# Changing a nanobody against a Marinobacterium acetyltransferase

The target is the [ribosomal protein bS18]-alanine N-acetyltransferase of an unclassified Marinobacterium, and the binder is a 112-residue nanobody.

Target sequence, possibly one domain of the protein: MRVASQQDLATIVALDQDTFPDHWSESQWLTYLNQSNRYIVTLIGDEKPVGYAVFSILFDEAELLRIGVLPQFQGAGIGHRLLQSSINVLHELGTKRLLLEVRQSNIAAIRLYKSLGFSEDGVRKGYYPLLQGSGREDAILMSK

Starting nanobody: EVQLVESGGGLVQAGGSLRLSCVASGITIEDEGMAWYRQPPGNERDWVATIDEFGPRYADSVKGRFTVSRDNAKNTLYLQMNSLEPEDTATYYCWDMDKFIWGQGTLVTVSS

Here is the predicted structure of the unmutated complex.
């Protein structure tokens, strides 16, 4: 697991495009990589990143903004290891509470977060545009 | 040189059992995340089972029938496969999740 820098921009953009239909733009990624309150990590396999996570840090709280694993490596627990390892690092850096928002439809991610001790705090109605079709879906707010 | 070598595949009748082995050399697997994948004929590789610091985990299609384990003294990962079905026919691969090293595979054929 390795902390990302601006030199990783093209790699992370490609990884995000291969992982999420609602991938972030190159300019959004460049902004995140330049912000001092971001913790961005990649998981390297066979000389290529196969997973990544993005956190926003404010005082003793951190928010998980995105976690992704390439489709061919999903289901093997890479997301669990990536998230748990990141939580451990953030704890060493002084983080006491973690927050996230997740699509209500993303059952696999919600199960992952619950397995790591996150609990549901509430709902933000219509927060996400639908991945397919028109309209919006709710975000589930979770913390640990 | 790091190697993972699978063995124990073969032909078995539906309802039967097999135990696959993956012997590691050049690395110690005791603290590694280890996984089994399978590739059915003409299809993509599918995840089967994982064993790591958080314990064993299984794909829904094999849960209750397959058991992943390891013997640290022998540096060997195992997959015990019970109640085999024709749909379990595949080449089975061992994978080190930390080093991202694949074995060469062992063929399992389940006849009806």

The site on the target includes a loop from Gly45 to Lys48, flanked by strand residues Ile44 and Val50. It also takes in Met1, Phe73, a loop from Gly75 to Gly77, and a helix bearing Ile78, His80, Arg81 and Gln84.

Every structure here is predicted, and every effect comes from a computed assessment of the interface rather than a measurement. Each trial changes the parent, meaning the best nanobody so far, in its binding loops (CDR1 to CDR3). Numbering is sequential along each chain and follows no antibody scheme.

## Trial 1: F54H/D98W

What happens with histidine at position 54 in CDR2 and tryptophan at 98 in CDR3?

Result: F54H/D98W underperforms the starting design in silico. Neither nanobody can be placed reliably on the target, so contacts cannot explain the difference. The starting design remains the parent.

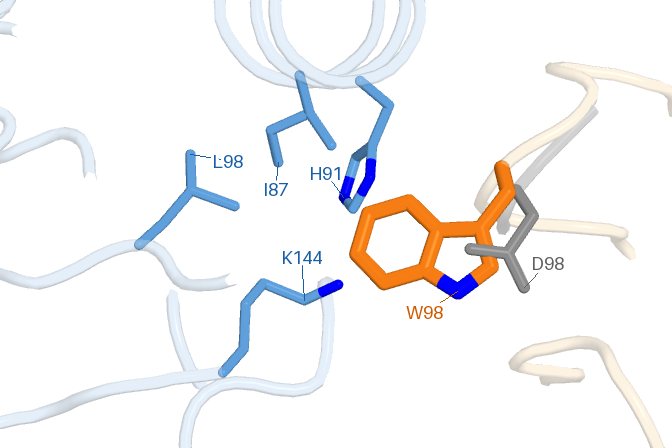
D98W near target Ile87, His91, Leu98 and Lys144, with the old binder laid onto the new pose; the old side chain is gray, the new one orange and target residues blue. Here and below, any dashes link polar atoms that lie close in one sampled model; only those that persist from model to model count as bonds in the text.

## Trial 2: R57H/K99R/F100S

How does the nanobody fare with histidine at 57 in CDR2, plus arginine at 99 and serine at 100 in CDR3?

Result: R57H/K99R/F100S brings a large predicted gain and becomes the parent. A well-defined pose appears, in which binder Ser100 rests against target Gly45 and Lys48 and hydrogen-bonds to the Lys48 backbone. Binder Arg99 only grazes target Gly45, Asp46 and Glu47, while His57 finds no consistent partner.

A small hydroxyl side chain plausibly fits against this loop better than a phenyl ring, which cannot offer such a bond. Still, the three changes arrive together, so none earns the credit alone.

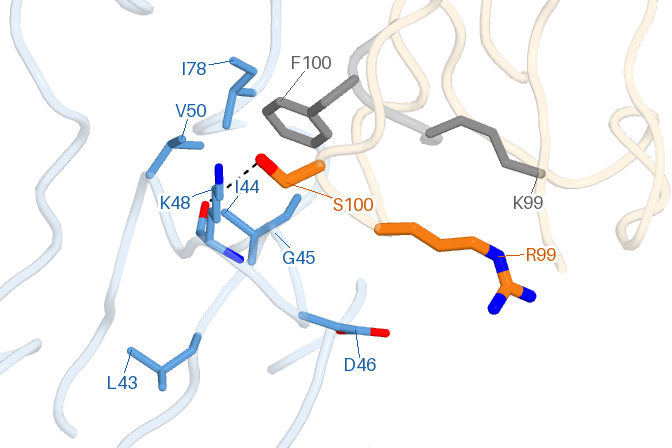
F100S and K99R beside target Ile44, Gly45, Asp46, Lys48 and Val50.

## Trial 3: D31N/T50I/R99G

What if each CDR changes, with asparagine at 31, isoleucine at 50 and glycine at 99?

Result: D31N/T50I/R99G is expected to reduce affinity sharply, and the pose becomes uncertain. In the parent, Thr50 hydrogen-bonds to the backbone of target Ala76, and Asp31 uses its own backbone to bond with target Arg81. Isoleucine lacks threonine's hydroxyl, which is one likely cost. Glycine may also loosen CDR3 where it meets the target loop.

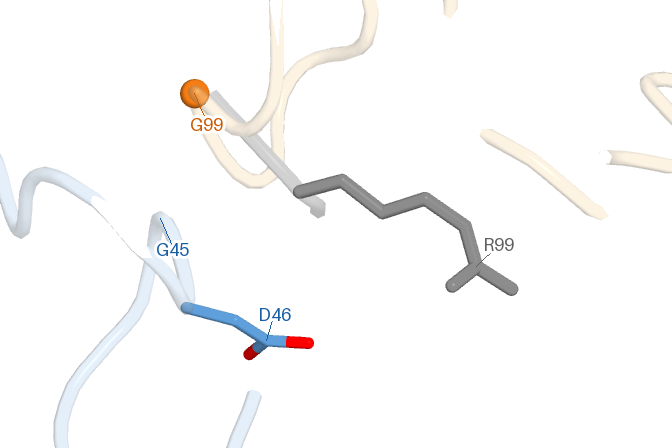
R99G near target Gly45 and Asp46, with the variant laid onto the parent's pose.

## Trial 4: G33R/F54W

What comes of arginine at 33 in CDR1 and tryptophan at 54 in CDR2?

Result: G33R/F54W is expected to be a much weaker binder than the parent, and it has no dependable placement. The parent's Gly33 lightly touches target Arg81, so arginine there could bring both crowding and charge repulsion. Binder Phe54 lies against target His80, where a larger ring might not fit. Either change could be responsible.

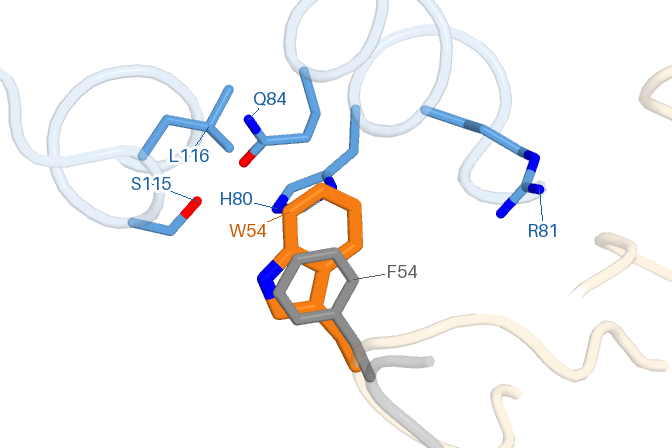
F54W overlaid on the parent's pose, near target His80, Arg81 and Gln84.

## Trial 5: G33L/T50A/S100T

How do leucine at 33, alanine at 50 and threonine at 100 compare with the parent's residues?

Result: G33L/T50A/S100T gives a large predicted loss, with no settled pose. Alanine cannot make the side-chain bond from binder Thr50 to target Ala76, and leucine adds bulk near target Arg81. Threonine keeps a hydroxyl at 100, though its extra methyl group might crowd the target loop.

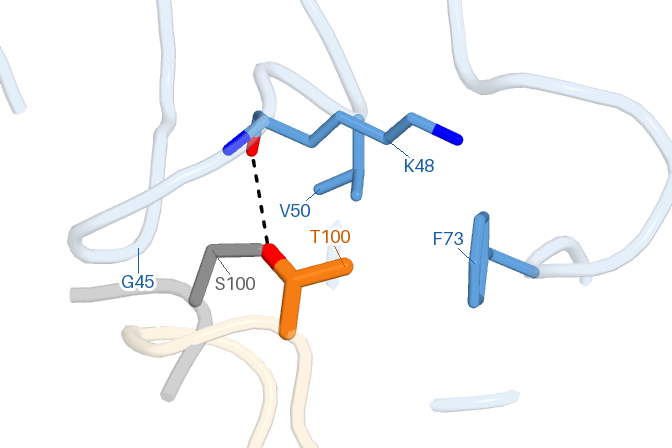
S100T with target Gly45, Lys48, Val50 and Phe73.

## Trial 6: D31T/D52S/F54W

What follows when binder Asp31 and Asp52 become threonine and serine, and Phe54 becomes tryptophan?

Result: In silico, D31T/D52S/F54W underperforms by a wide margin and cannot be positioned with confidence. Both aspartates sit by target Arg81 in the parent, although Asp52 makes only slight contact. Removing two negative charges may weaken attraction to that arginine, while tryptophan may disturb the packing against target His80.

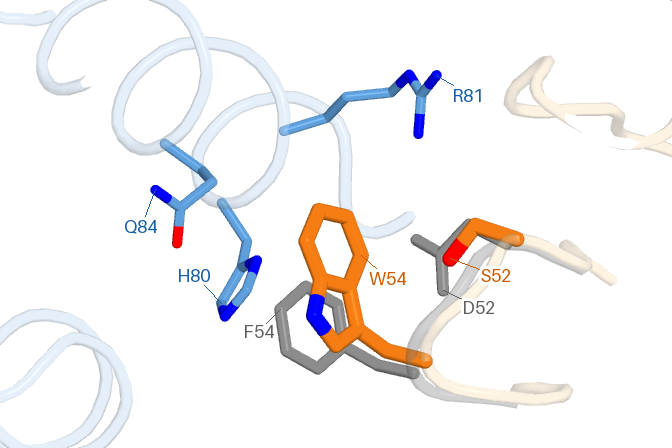
F54W and D52S laid onto the parent's pose beside target His80, Arg81 and Gln84.

## Trial 7: G33R/S100A

What does arginine at 33 do when paired with alanine at 100?

Result: A large loss is predicted for G33R/S100A, and its binding mode is unresolved. Alanine is small like serine but lacks the hydroxyl that can bond to the backbone of target Lys48. This is not a clean test of that bond, because the new arginine would again sit close to target Arg81.

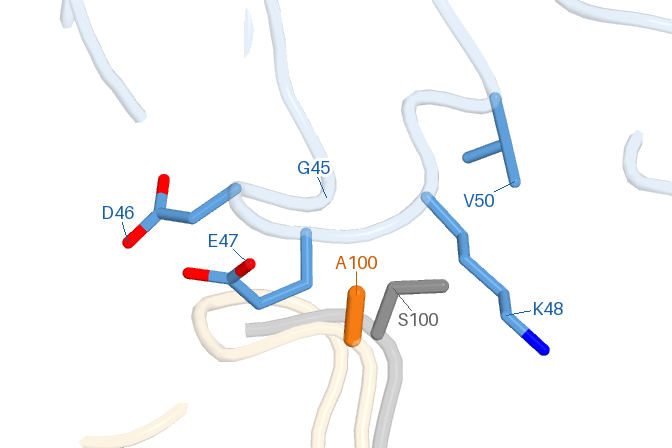
S100A overlaid on the parent's pose, with target Gly45 to Lys48 and Val50.

## Trial 8: E53M/F54T

What if neighboring CDR2 positions 53 and 54 become methionine and threonine?

Result: E53M/F54T is expected to reduce affinity greatly, and no reliable pose emerges. The parent holds the target helix through a salt bridge from Glu53 to target Arg81 and through the Phe54 ring against target His80. Methionine has no charge and threonine no ring, so the pair probably gives up both interactions.

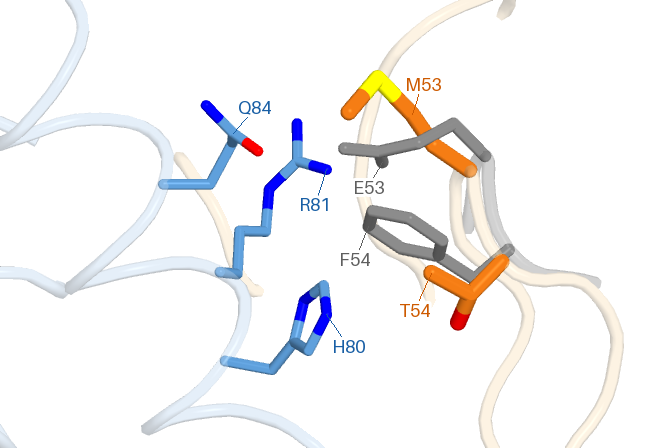
F54T and E53M set on the parent's pose near target His80, Arg81 and Gln84.

## Trial 9: D52N/F54L/S100A

How does the design respond to asparagine at 52, leucine at 54 and alanine at 100?

Result: D52N/F54L/S100A falls far below the parent in silico, leaving its placement in doubt. Each change looks conservative, yet each removes a chemical feature: a charge near target Arg81, an aromatic ring against target His80, and a hydroxyl at target Lys48. Roughly preserving size appears insufficient for at least one of these positions.

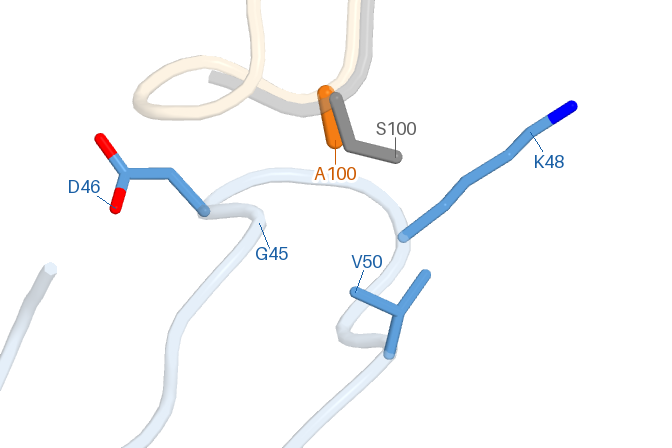
S100A laid onto the parent's pose beside target Gly45, Asp46, Lys48 and Val50.

## Trial 10: H57R/M97F/S100F

What happens when positions 57 and 100 regain their starting residues and 97, in CDR3, becomes phenylalanine?

Result: H57R/M97F/S100F is expected to be a far weaker binder. Like the starting design, it lacks a clear pose. The parent's Met97 nestles against target Ile78 and Arg81, where a rigid ring may fit less easily than a flexible chain. The two reversions could also account for the loss, particularly as one removes the Ser100 hydroxyl.

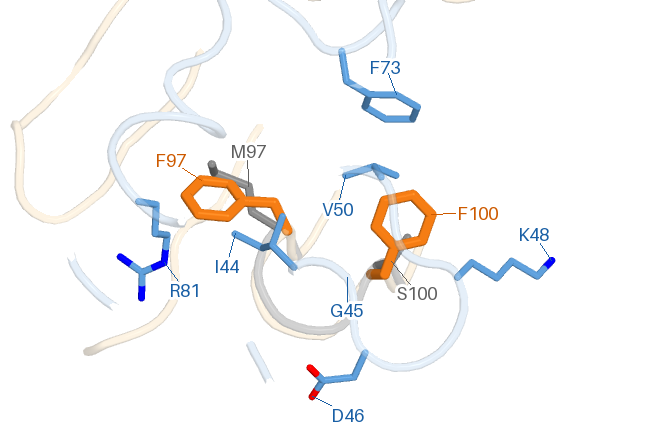
S100F and M97F overlaid on the parent's pose, with target Gly45, Lys48, Val50, Phe73 and Arg81.

## Trial 11: D31Y/R99K

What is the effect of tyrosine at 31 with lysine back at 99?

Result: D31Y/R99K leaves predicted affinity about unchanged and is not carried forward. Binder Tyr31 keeps the hydrogen bond to target Arg81, which makes sense for a bond formed by the binder's backbone. Lys99 brushes target Gly45, Asp46 and Glu47 just as arginine does. Binder Asp52 gains a salt bridge to target Arg81, but that extra contact brings no clear net benefit.

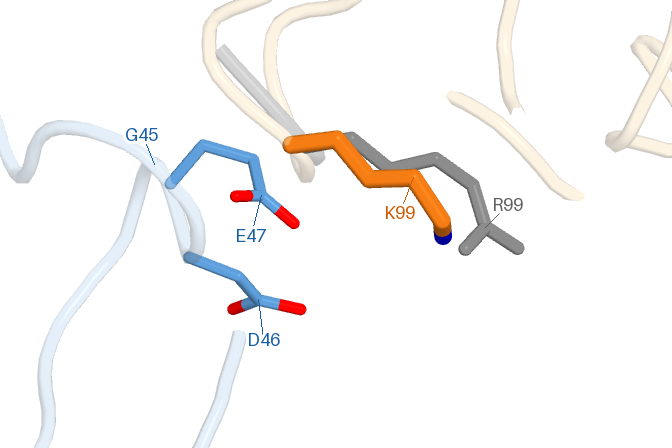
R99K beside target Gly45, Asp46 and Glu47.

## Trial 12: R99A/S100R

What if the CDR3 arginine moves from 99 to 100, leaving alanine behind?

Result: R99A/S100R produces a large predicted loss, and the pose is no longer well defined. The acidic target residues Asp46 and Glu47 might seem inviting to arginine, but the parent's Ser100 contacts target Gly45 and Lys48. A long, positive side chain is probably a poor substitute so close to the backbone, though alanine at 99 may contribute too.

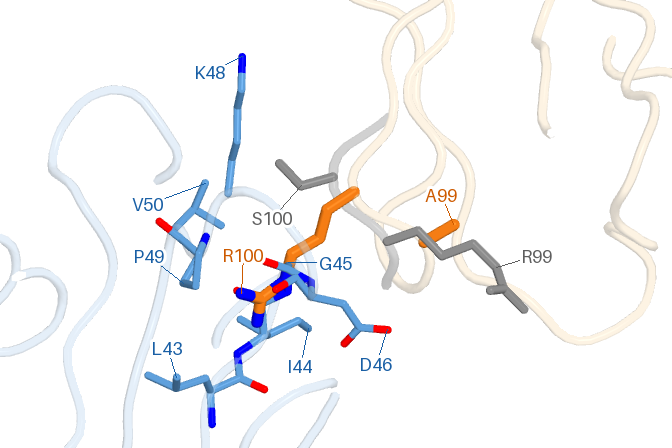
S100R and R99A laid onto the parent's pose near target Gly45, Asp46, Lys48 and Pro49.

## Trial 13: D31I/D52W/S100R

How do isoleucine at 31 and tryptophan at 52 fare alongside arginine at 100?

Result: D31I/D52W/S100R strongly underperforms in silico, with no trustworthy placement. The binder loses two acidic groups near target Arg81 and the serine that bonds to target Lys48. Since position 31 accepts tyrosine in trial 11, the changes at 52 and 100 are the likelier causes.

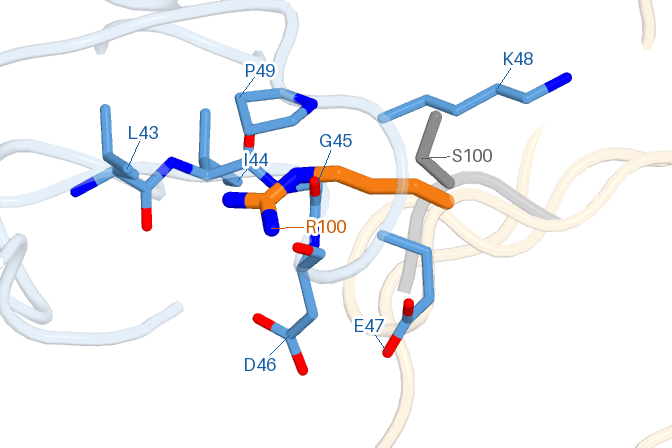
S100R set on the parent's pose, with target residues Leu43 to Pro49.

## Trial 14: H57Y/R99K

What comes of tyrosine at 57 in CDR2 with lysine at 99 in CDR3?

Result: H57Y/R99K is expected to enhance affinity and becomes the new parent. Binder Tyr57 makes light contact with target His80, whereas His57 has no steady partner. Binder Lys99 forms a backbone-to-backbone hydrogen bond with target Glu47, replacing arginine's glancing contacts with the loop.

R99K also appears in trial 11, without this bond or a net gain. That points toward tyrosine or the combination, perhaps because the longer aromatic side chain reaches the helix and subtly shifts how the nanobody sits.

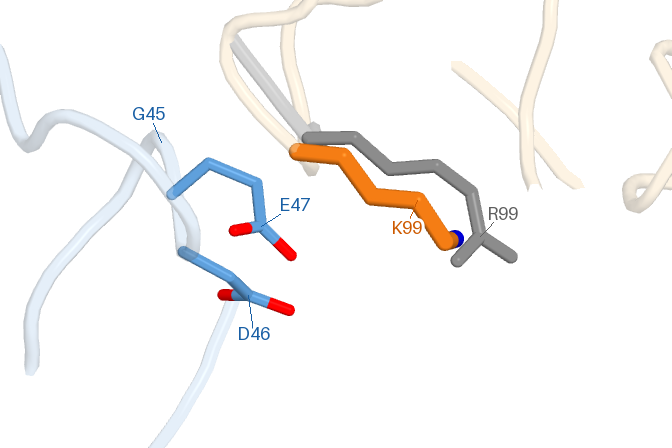
R99K with target Gly45, Asp46 and Glu47.

## Trial 15: T28D/S100F

How does this parent respond to aspartate at 28 in CDR1 and phenylalanine at 100?

Result: Predicted affinity drops steeply with T28D/S100F, and the pose becomes unreliable. Binder Thr28 has no consistent target contact, while Ser100 fits against target Gly45 and bonds to the Lys48 backbone. Losing serine is therefore the more plausible cause, although an indirect effect of the new charge cannot be excluded.

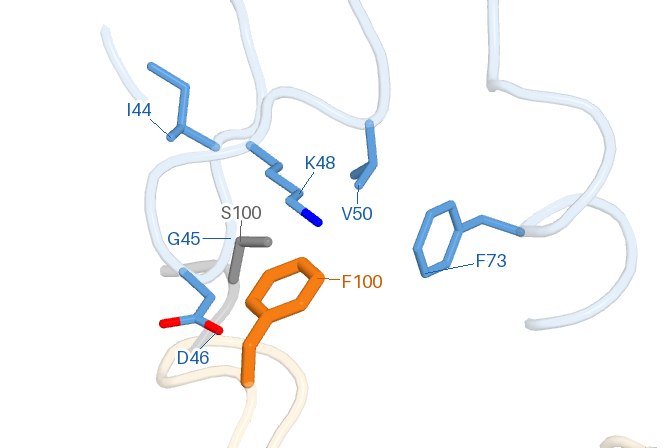
S100F near target Gly45, Lys48, Val50 and Phe73.

## Trial 16: D52Y/S100F

What happens when phenylalanine at 100 is paired with tyrosine at 52?

Result: D52Y/S100F is expected to be a much weaker binder, so the parent stays. No convincing pose is found. Tyrosine replaces a small acid at the edge of target Arg81, and phenylalanine again removes the hydroxyl facing the target loop. The recurring losses suggest that position 100 matters, without isolating it.

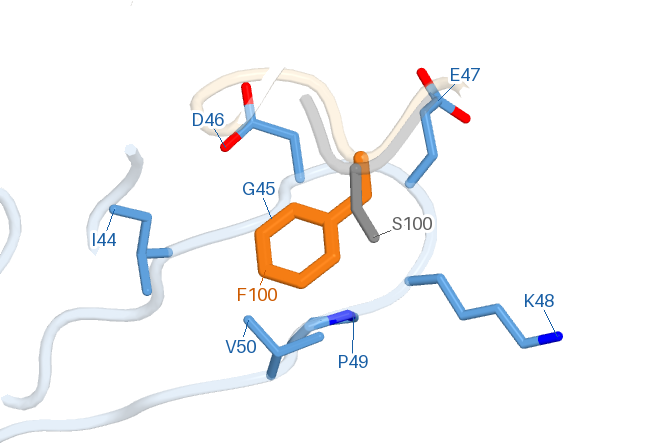
S100F overlaid on the parent's pose, with target residues Ile44 to Val50.

## The best design: R57Y/F100S

The best design comes from trial 14: EVQLVESGGGLVQAGGSLRLSCVASGITIEDEGMAWYRQPPGNERDWVATIDEFGPYYADSVKGRFTVSRDNAKNTLYLQMNSLEPEDTATYYCWDMDKSIWGQGTLVTVSS

It far outperforms the starting nanobody in silico, and its interface is confidently predicted. Because position 99 returns to lysine, the only net changes are R57Y and F100S.

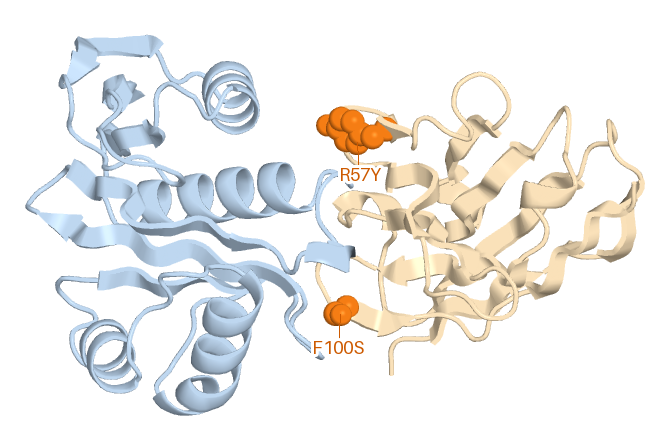
The whole complex, with the target pale blue, the binder pale orange and the side chains that differ from the start as orange spheres.

## What this target wants from a binder

The predictions favor a CDR3 that lies closely along the target's Gly45 to Lys48 loop. Backbone-to-backbone hydrogen bonds join binder Met97 to target Gly45, binder Asp98 to target Met1, Gly45 and Asp46, and binder Lys99 to target Glu47. Binder Ile101 also leans on that glutamate. At position 100 the favored residue is serine, small and able to bond to the backbone of target Lys48.

At the target helix, the models favor acids around Arg81, which forms salt bridges with binder Glu53 and Asp98 and also bonds to the backbone of binder Asp31. The binder's aromatic Phe54 meets target His80 and Gln84, and its flexible Met97 covers target Ile78 and Arg81. Tyrosine at 57 is favored in combination with Lys99.

Aromatic residues that no trial changes supply further packing. Binder Tyr37, Trp95 and Trp102 gather around target Phe73, with Trp95 also reaching target Val50 and Ile78. Binder Trp47 lies over target Gly75 and Ala76, where the hydroxyl of binder Thr50 finds a backbone partner.

The predictions disfavor combinations that replace binder Ser100, enlarge Gly33, remove the Thr50 hydroxyl, neutralize Asp52 or Glu53, or swap out Phe54 or Met97. Those changes always come with others, so their individual costs remain inferences. Overall, the models favor small side chains at 33 and 100, hydroxyls facing the target's loop backbones, and negative charge beside target Arg81.